Target, a hemerythrin-like domain-containing protein from Sphingobium: MTEYLDVQHREMLDLARAILEVVEDFPARSSDKLNRARLALSRTVTAHCKAEAALLEQCSEQIKPEIMRRYHDELLAWRHDLIACNTDWPPERVWDEPAAFKAAFRKIVDALQARILWERIAIYPIILHKAA

Starting binder, a nanobody: QVQLVETGGGLVQAGGSLRLSCAASGNSISGFAVGWYRQAPGKQRELVAAINDLGTTAYADSVQGRFTISRDNAKNAVYLQMNSLTPEDTAVYFCNAEDWSLTSSPTPYDYWGQGTQVTVSS

Computed backbone of the complex, before any changes:
């Protein structure tokens, strides 16, 4: 049941890596490649959130209110930060300040990695128990 | 290619402690997220402790405060300190490593050890 959620996690990390690789690819500076990689990450995040939320709705009575509050609050905050990073860093600015972009984006990725760990330990057992 | 070997399991009385080791060979696991799973007879495998490549840890409610996961990248190993053990902790414990590195072509698969038995007697 959760195997495709794990695939989505790996896809998100792969796409984060792809964004960093585009910025490292001198002298290409391809705004098109950067925009496509950003869009792919956003699409995968949306698909993951939808898939996970649908599974959680099927077992919502089994989840402590505090866990559900943390689930929603932290996910919303992280998604907002990703959107803000994309908005604040149009390709022209990325090419002008690539080190500053990488630092800002790395914070987004670090928070994603912490979120993935939390999802797997706190959320997946509830989903797996229901699906069994 | 990464091979994982768990050690440190055994028989212990309730209230006792054990320290599990997950030693990796073949490649460095410094960029990997590592989890300790356990499986008791007739139950589904459950993740009880995890540590990501940045050192952030997470624990299942059933072991919070009793288990501590840590990593030593110089030794290419991850550890699980298990304190205040109860018979409900009896299971085969497996380590799992998944490549989360951002700087190289990561392997698309995770790796599992063969497991180590932990038995807690009352």

The site is helical. The binder's CDR3 loop lies against target Leu13, Leu20 and Gln113 and pairs acidic side chains with target Arg10 and Arg120. CDR2 and the framework cover target Leu117 and Ile121. Numbering runs sequentially along each chain, not by an antibody scheme.

All structures and outcomes here are computed predictions about the interface, not measurements. Each trial mutates the baseline, meaning the best binder so far, and is compared with it.

Q: What does E98Y+L102I do in CDR3?

A: It is predicted to bind far more weakly, with no reliable pose. Binder Glu98 forms salt bridges with target Arg10 and Arg120, which tyrosine cannot do. Isoleucine also branches closer to the backbone than binder Leu102, which rests against target Leu20, Arg106 and Val109.

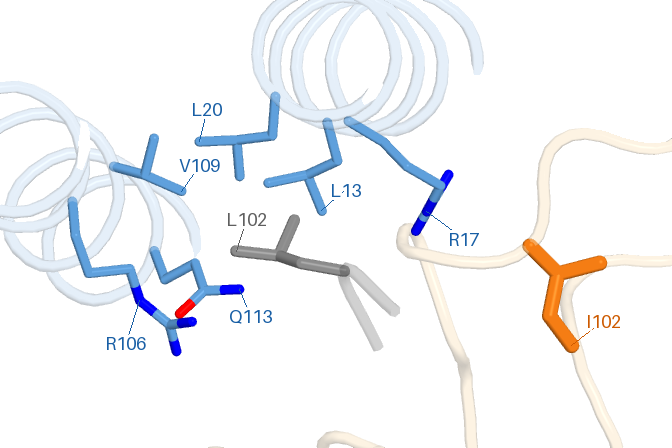
L102I overlaid on the earlier pose near target Leu20 and Val109, with the old side chain gray, the new orange and target residues blue. Each close-up shows one of several predicted models, with close polar atoms joined by dashes; the description keeps to bonds found in a majority of the models.

Q: How does A33D+L54N+T57P fare in CDR1 and CDR2?

A: Predicted binding is much weaker, and the binder's placement is uncertain. Of these positions, only Leu54 has a substantial contact, with target Asp110. Changing it, adding a charge or constraining the backbone could each contribute.

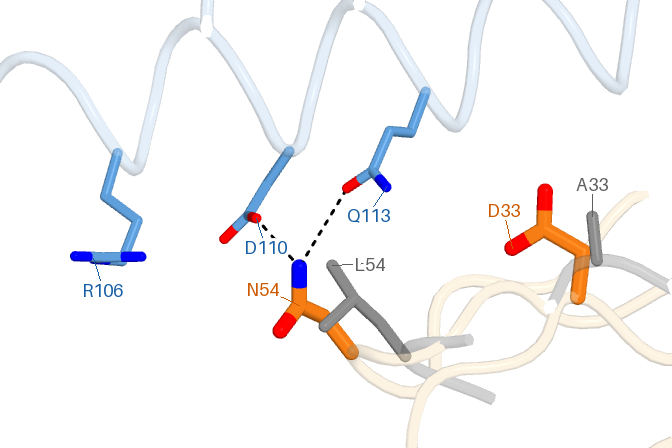
L54N and A33D with target Arg106, Asp110 and Gln113.

Q: What about N52V+W100T?

A: This variant is predicted to bind far more weakly and cannot be placed reliably. Binder Asn52 meets target Leu117, while binder Trp100 spans target Leu13, Gln113 and Ile116, probably too much surface for threonine to cover.

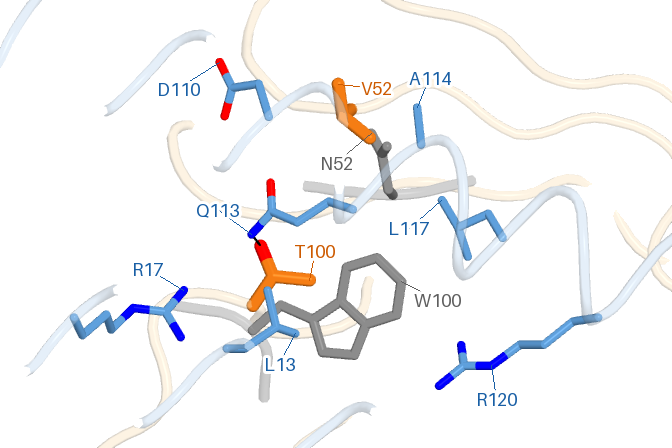
W100T and N52V with target Leu13, Gln113 and Leu117.

Q: What follows from T103S+T107E in CDR3?

A: Much weaker binding is predicted, without a dependable pose. Binder Thr103 only grazes target Arg17, and binder Thr107 has no stable partner, so the contacts do not explain the loss.

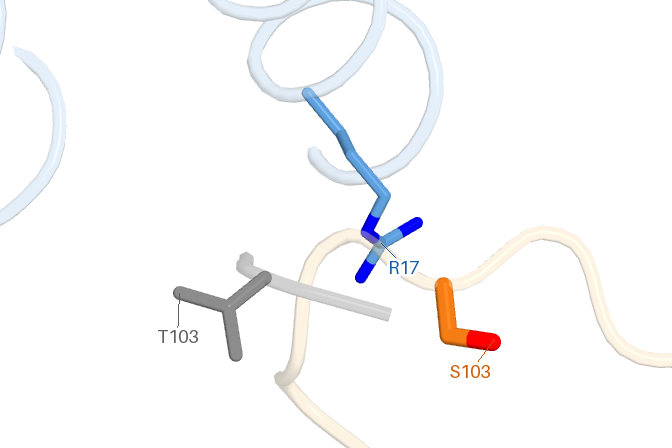
T103S overlaid on the earlier pose beside target Arg17.

Q: How does N52S+W100Y compare?

A: It is predicted to bind far more weakly, and its pose is unresolved. Tyrosine is aromatic but may not fill tryptophan's space by target Leu13 and Ile116. The shorter side chain at binder position 52 could also matter.

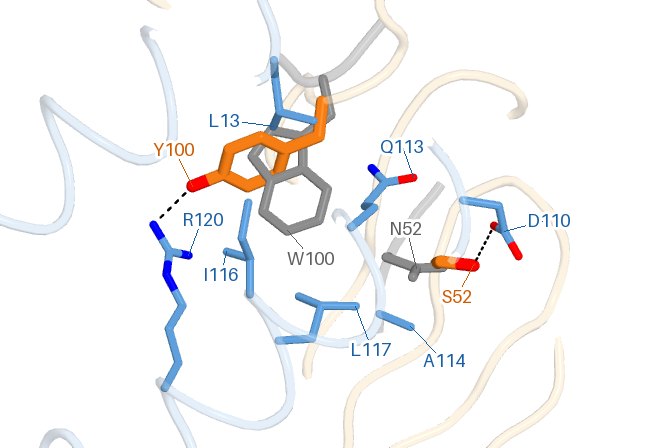
W100Y and N52S with target Leu13, Ile116 and Leu117.

Q: And L54W+L102Q?

A: The prediction is far weaker binding, with no clear placement. Glutamine would bring a polar amide to the hydrophobic target residues Leu20 and Val109, while tryptophan adds bulk near target Asp110. Either could be costly.

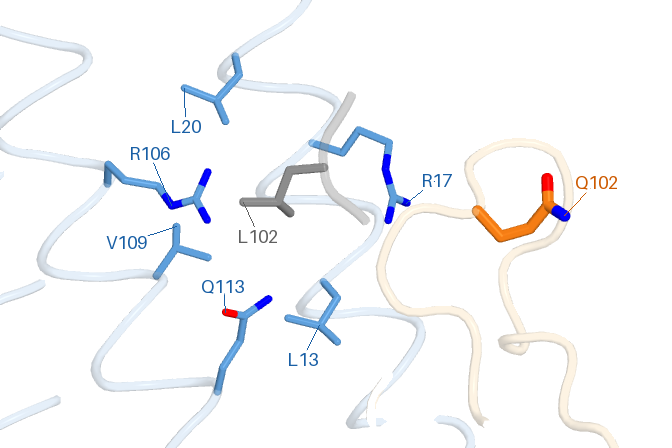
L102Q overlaid on the earlier pose near target Leu20 and Val109.

Q: What happens with E98Y+T103W?

A: It is predicted to bind far more weakly and lacks a trustworthy pose. Both E98Y variants give up the charge that pairs with target Arg10 and Arg120, suggesting that it matters, though neither isolates the mutation.

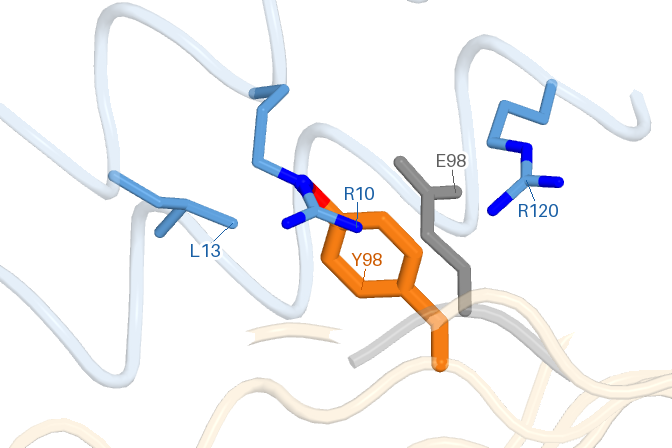
E98Y with target Arg10, Leu13 and Arg120.

Q: What does A33S+D53H+A58I do?

A: It is predicted to bind more tightly and becomes the baseline. In CDR2, Ile58 keeps alanine's contacts with target Leu117 and Ile121 and also reaches Trp118. Binder Ser33 brushes target Leu117, and binder His53 removes a negative charge near target Asp110. Fuller hydrophobic packing is a plausible reason, but the mutations are not tested separately.

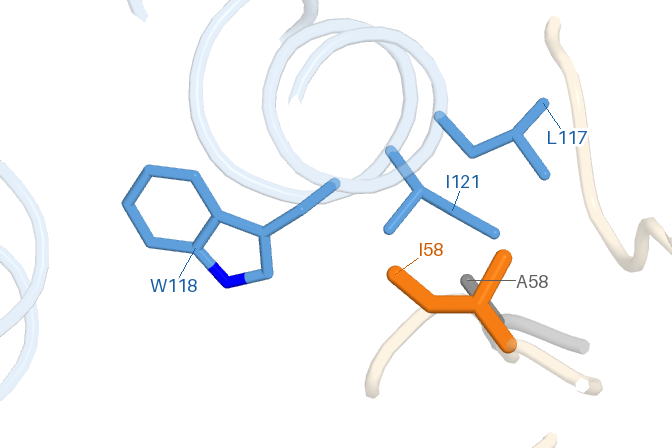
A58I with target Leu117, Trp118 and Ile121.

Q: How does I58R+W100L fare?

A: Predicted binding weakens greatly, and no reliable pose emerges. Arginine would put a charge against target Leu117, Trp118 and Ile121, while leucine offers less packing surface than binder Trp100.

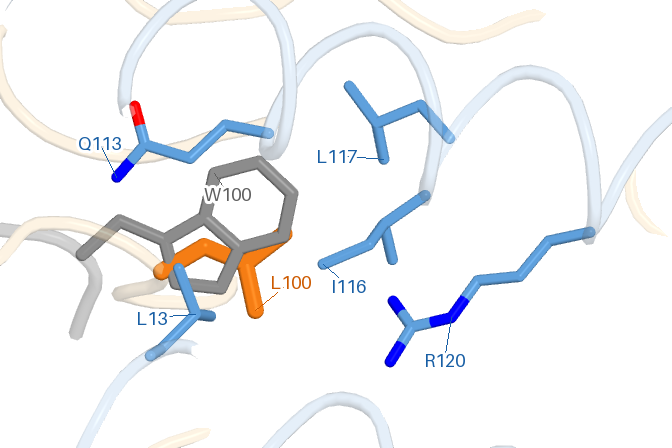
W100L with target Leu13, Gln113 and Ile116.

Q: What about H53N+P106S?

A: This variant is predicted to bind far more weakly, in a different pose. Binder Asn53 loses histidine's light contacts. Binder position 106, formerly skimming target Asp14 and Arg17, now hydrogen-bonds to target His72 and meets Leu75 and Leu76. Proline may have helped shape CDR3, and new contacts elsewhere need not mean a better interface.

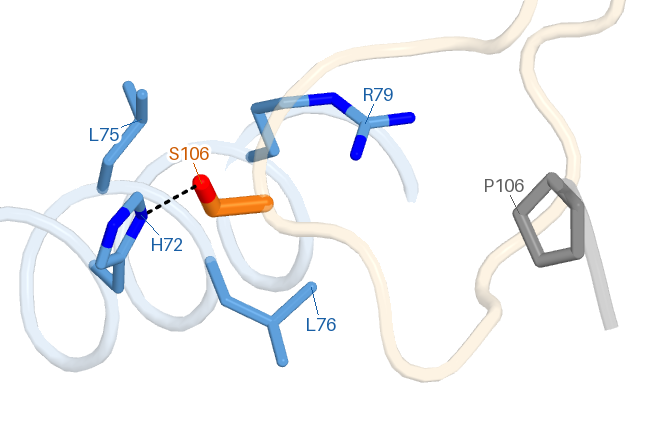
P106S by target His72, Leu75 and Leu76, with the old binder overlaid on the new pose.

Q: What comes of I58Y+L102W+Y109Q?

A: Far weaker binding is predicted, with the placement uncertain. Large rings may crowd the patches that binder Ile58 and Leu102 occupy, and Y109Q removes a ring that lies against target Arg10.

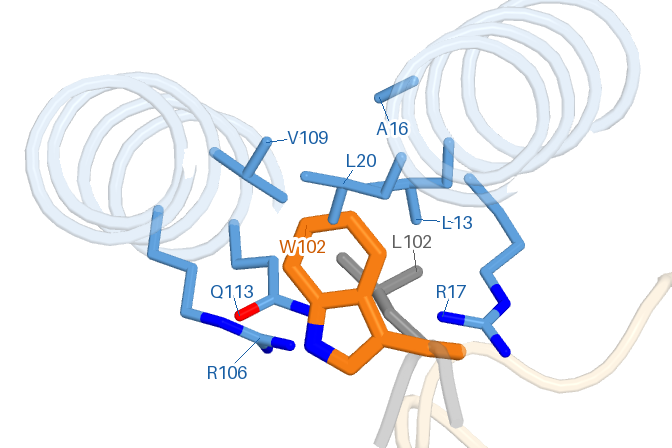
L102W with target Arg17, Leu20 and Val109.

Q: How does I58E+P106S+P108E compare?

A: It is predicted to bind more weakly. Binder Glu58 still meets target Leu117, Trp118 and Ile121 and gains a salt bridge with Arg70, while binder Ser106 and Glu108 have no lasting contacts. The bridge may not repay placing a charge on a hydrophobic patch, or losing the prolines may loosen CDR3.

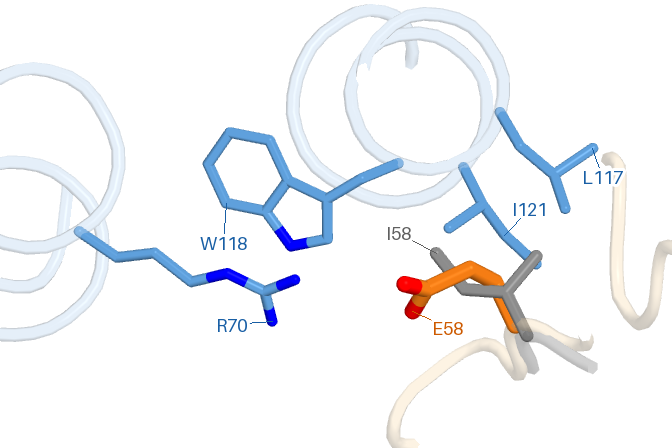
I58E with target Arg70, Leu117, Trp118 and Ile121.

Q: And S33A+L102K?

A: It is predicted to bind much more weakly, with no dependable pose. S33A only restores the starting residue, so suspicion falls more on lysine, whose charge would sit near target Leu20, Val109 and the positive Arg17.

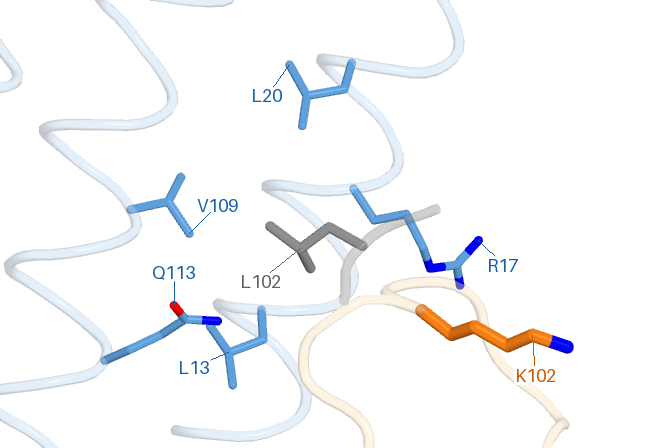
L102K overlaid on the earlier pose near target Arg17, Leu20 and Val109.

Q: What happens with L54R+T107E?

A: Tighter binding is predicted, and both mutations join the baseline. Where leucine simply rested on target Asp110, binder Arg54 forms a salt bridge, which may outweigh repulsion from nearby target Arg106. Binder Glu107 has no stable partner. Elsewhere, binder Ser33 and Asn52 gain hydrogen bonds to target Gln113, and framework Gln44 reaches target Leu128. Binder Trp100 loses its backbone bond to target Gln113 and its contact with Leu117.

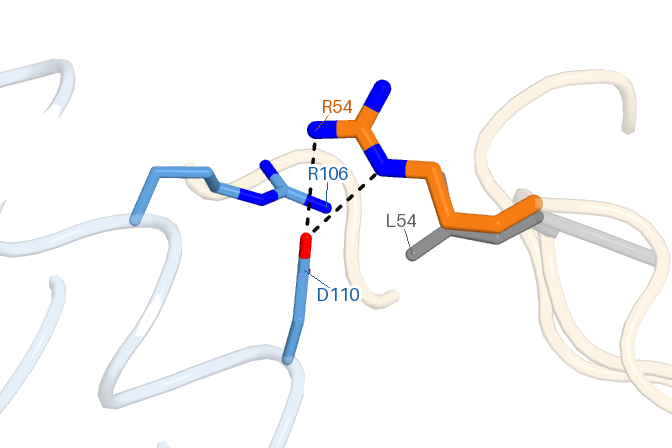
L54R with target Arg106 and Asp110.

Q: What does N52Y+W100V do?

A: It is predicted to bind far more weakly. Binder Tyr52 hydrogen-bonds to target Asp110 as well as Gln113, but valine touches only Gln113, giving up tryptophan's packing with target Leu13, Val109 and Ile116. Hydrogen bonds from binder Ser33, His53 and Asp99 also vanish. Every Trp100 replacement tried is smaller and fares badly, although always alongside another mutation.

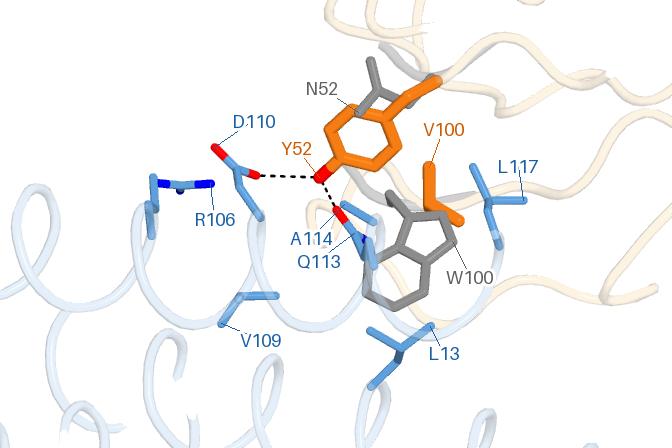
W100V and N52Y with target Leu13, Asp110 and Gln113.

Q: How does L102E+T103I+D110G fare in CDR3?

A: Predicted binding is far weaker, and the pose is unresolved. Glycine removes binder Asp110's salt bridge with target Arg10, and glutamate puts a charge where leucine meets target Leu20 and Val109. Binder Thr103 bonds to target Arg17 through its backbone, so that mutation is harder to judge.

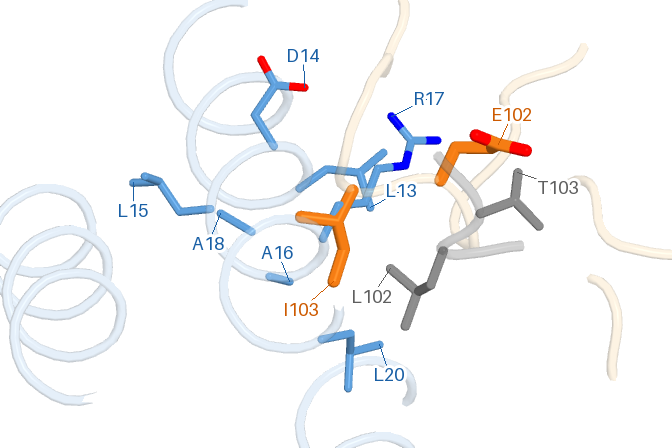
L102E and T103I overlaid on the earlier pose near target Arg17 and Leu20.

Q: What about S33Q+T57P?

A: The variant is predicted to bind more tightly and becomes the baseline. In CDR1, Gln33 trades serine's hydrogen bond to target Gln113 for packing against Leu117. Binder Pro57 makes no steady contact but may stiffen CDR2. Binder Trp100 regains its backbone bond to target Gln113 and its Leu117 contact, and binder Leu102 reaches target Leu13. This packing may offset hydrogen bonds lost from binder Asn52, His53 and Asp99.

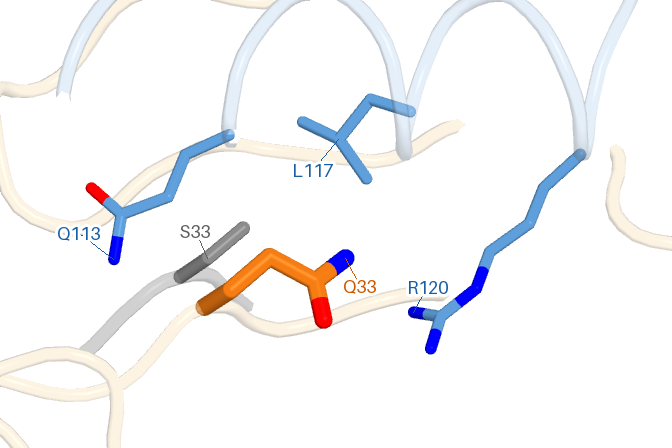
S33Q with target Gln113, Leu117 and Arg120.

Q: What follows from R54L+I58A?

A: Restoring these starting residues is predicted to weaken binding greatly. Binder Leu54 only grazes target Asp110, with no salt bridge, and binder Ala58 keeps target Leu117 but loses Trp118 and Ile121. Binder Trp100 also shifts its backbone bond from target Gln113 to Arg106. This supports binder Arg54 and Ile58 as a pair, without separating them.

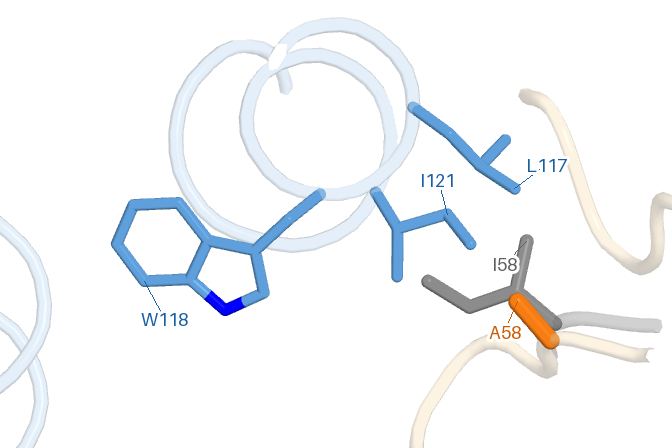
I58A with target Leu117, Trp118 and Ile121.

The best design overall carries A33Q+D53H+L54R+T57P+A58I+T107E and is predicted to bind far more tightly than the start, with a confidently modelled interface.

Its sequence is: QVQLVETGGGLVQAGGSLRLSCAASGNSISGFQVGWYRQAPGKQRELVAAINHRGTPIYADSVQGRFTISRDNAKNAVYLQMNSLTPEDTAVYFCNAEDWSLTSSPEPYDYWGQGTQVTVSS

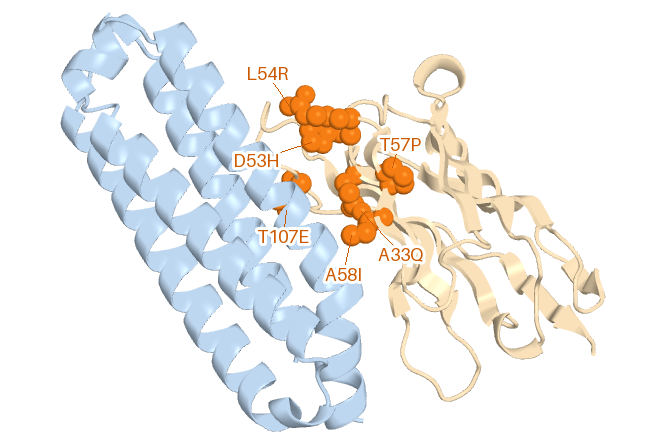
The final complex, with the target pale blue, the binder pale orange and side chains that differ from the start as orange spheres.

Against this target, the predictions favor hydrophobic packing bordered by complementary charges. In CDR3, that means a broad tryptophan at 100 against target Leu13, Gln113, Ile116 and Leu117, and leucine at 102 by target Leu13, Arg17 and Leu20. In CDR2, isoleucine at 58 covers target Leu117, Trp118 and Ile121, with binder Gln33, Leu47, Ala50 and Ala60 sharing that patch. Acidic binder residues at 98 and 110 pair with target Arg10, the former also with Arg120, and arginine at binder position 54 pairs with target Asp110.

The predictions disfavor designs that shrink binder Trp100, replace Leu102, remove either of those acids, or put a charge or a large ring at 58. Because every trial combines mutations, each of these preferences remains an inference.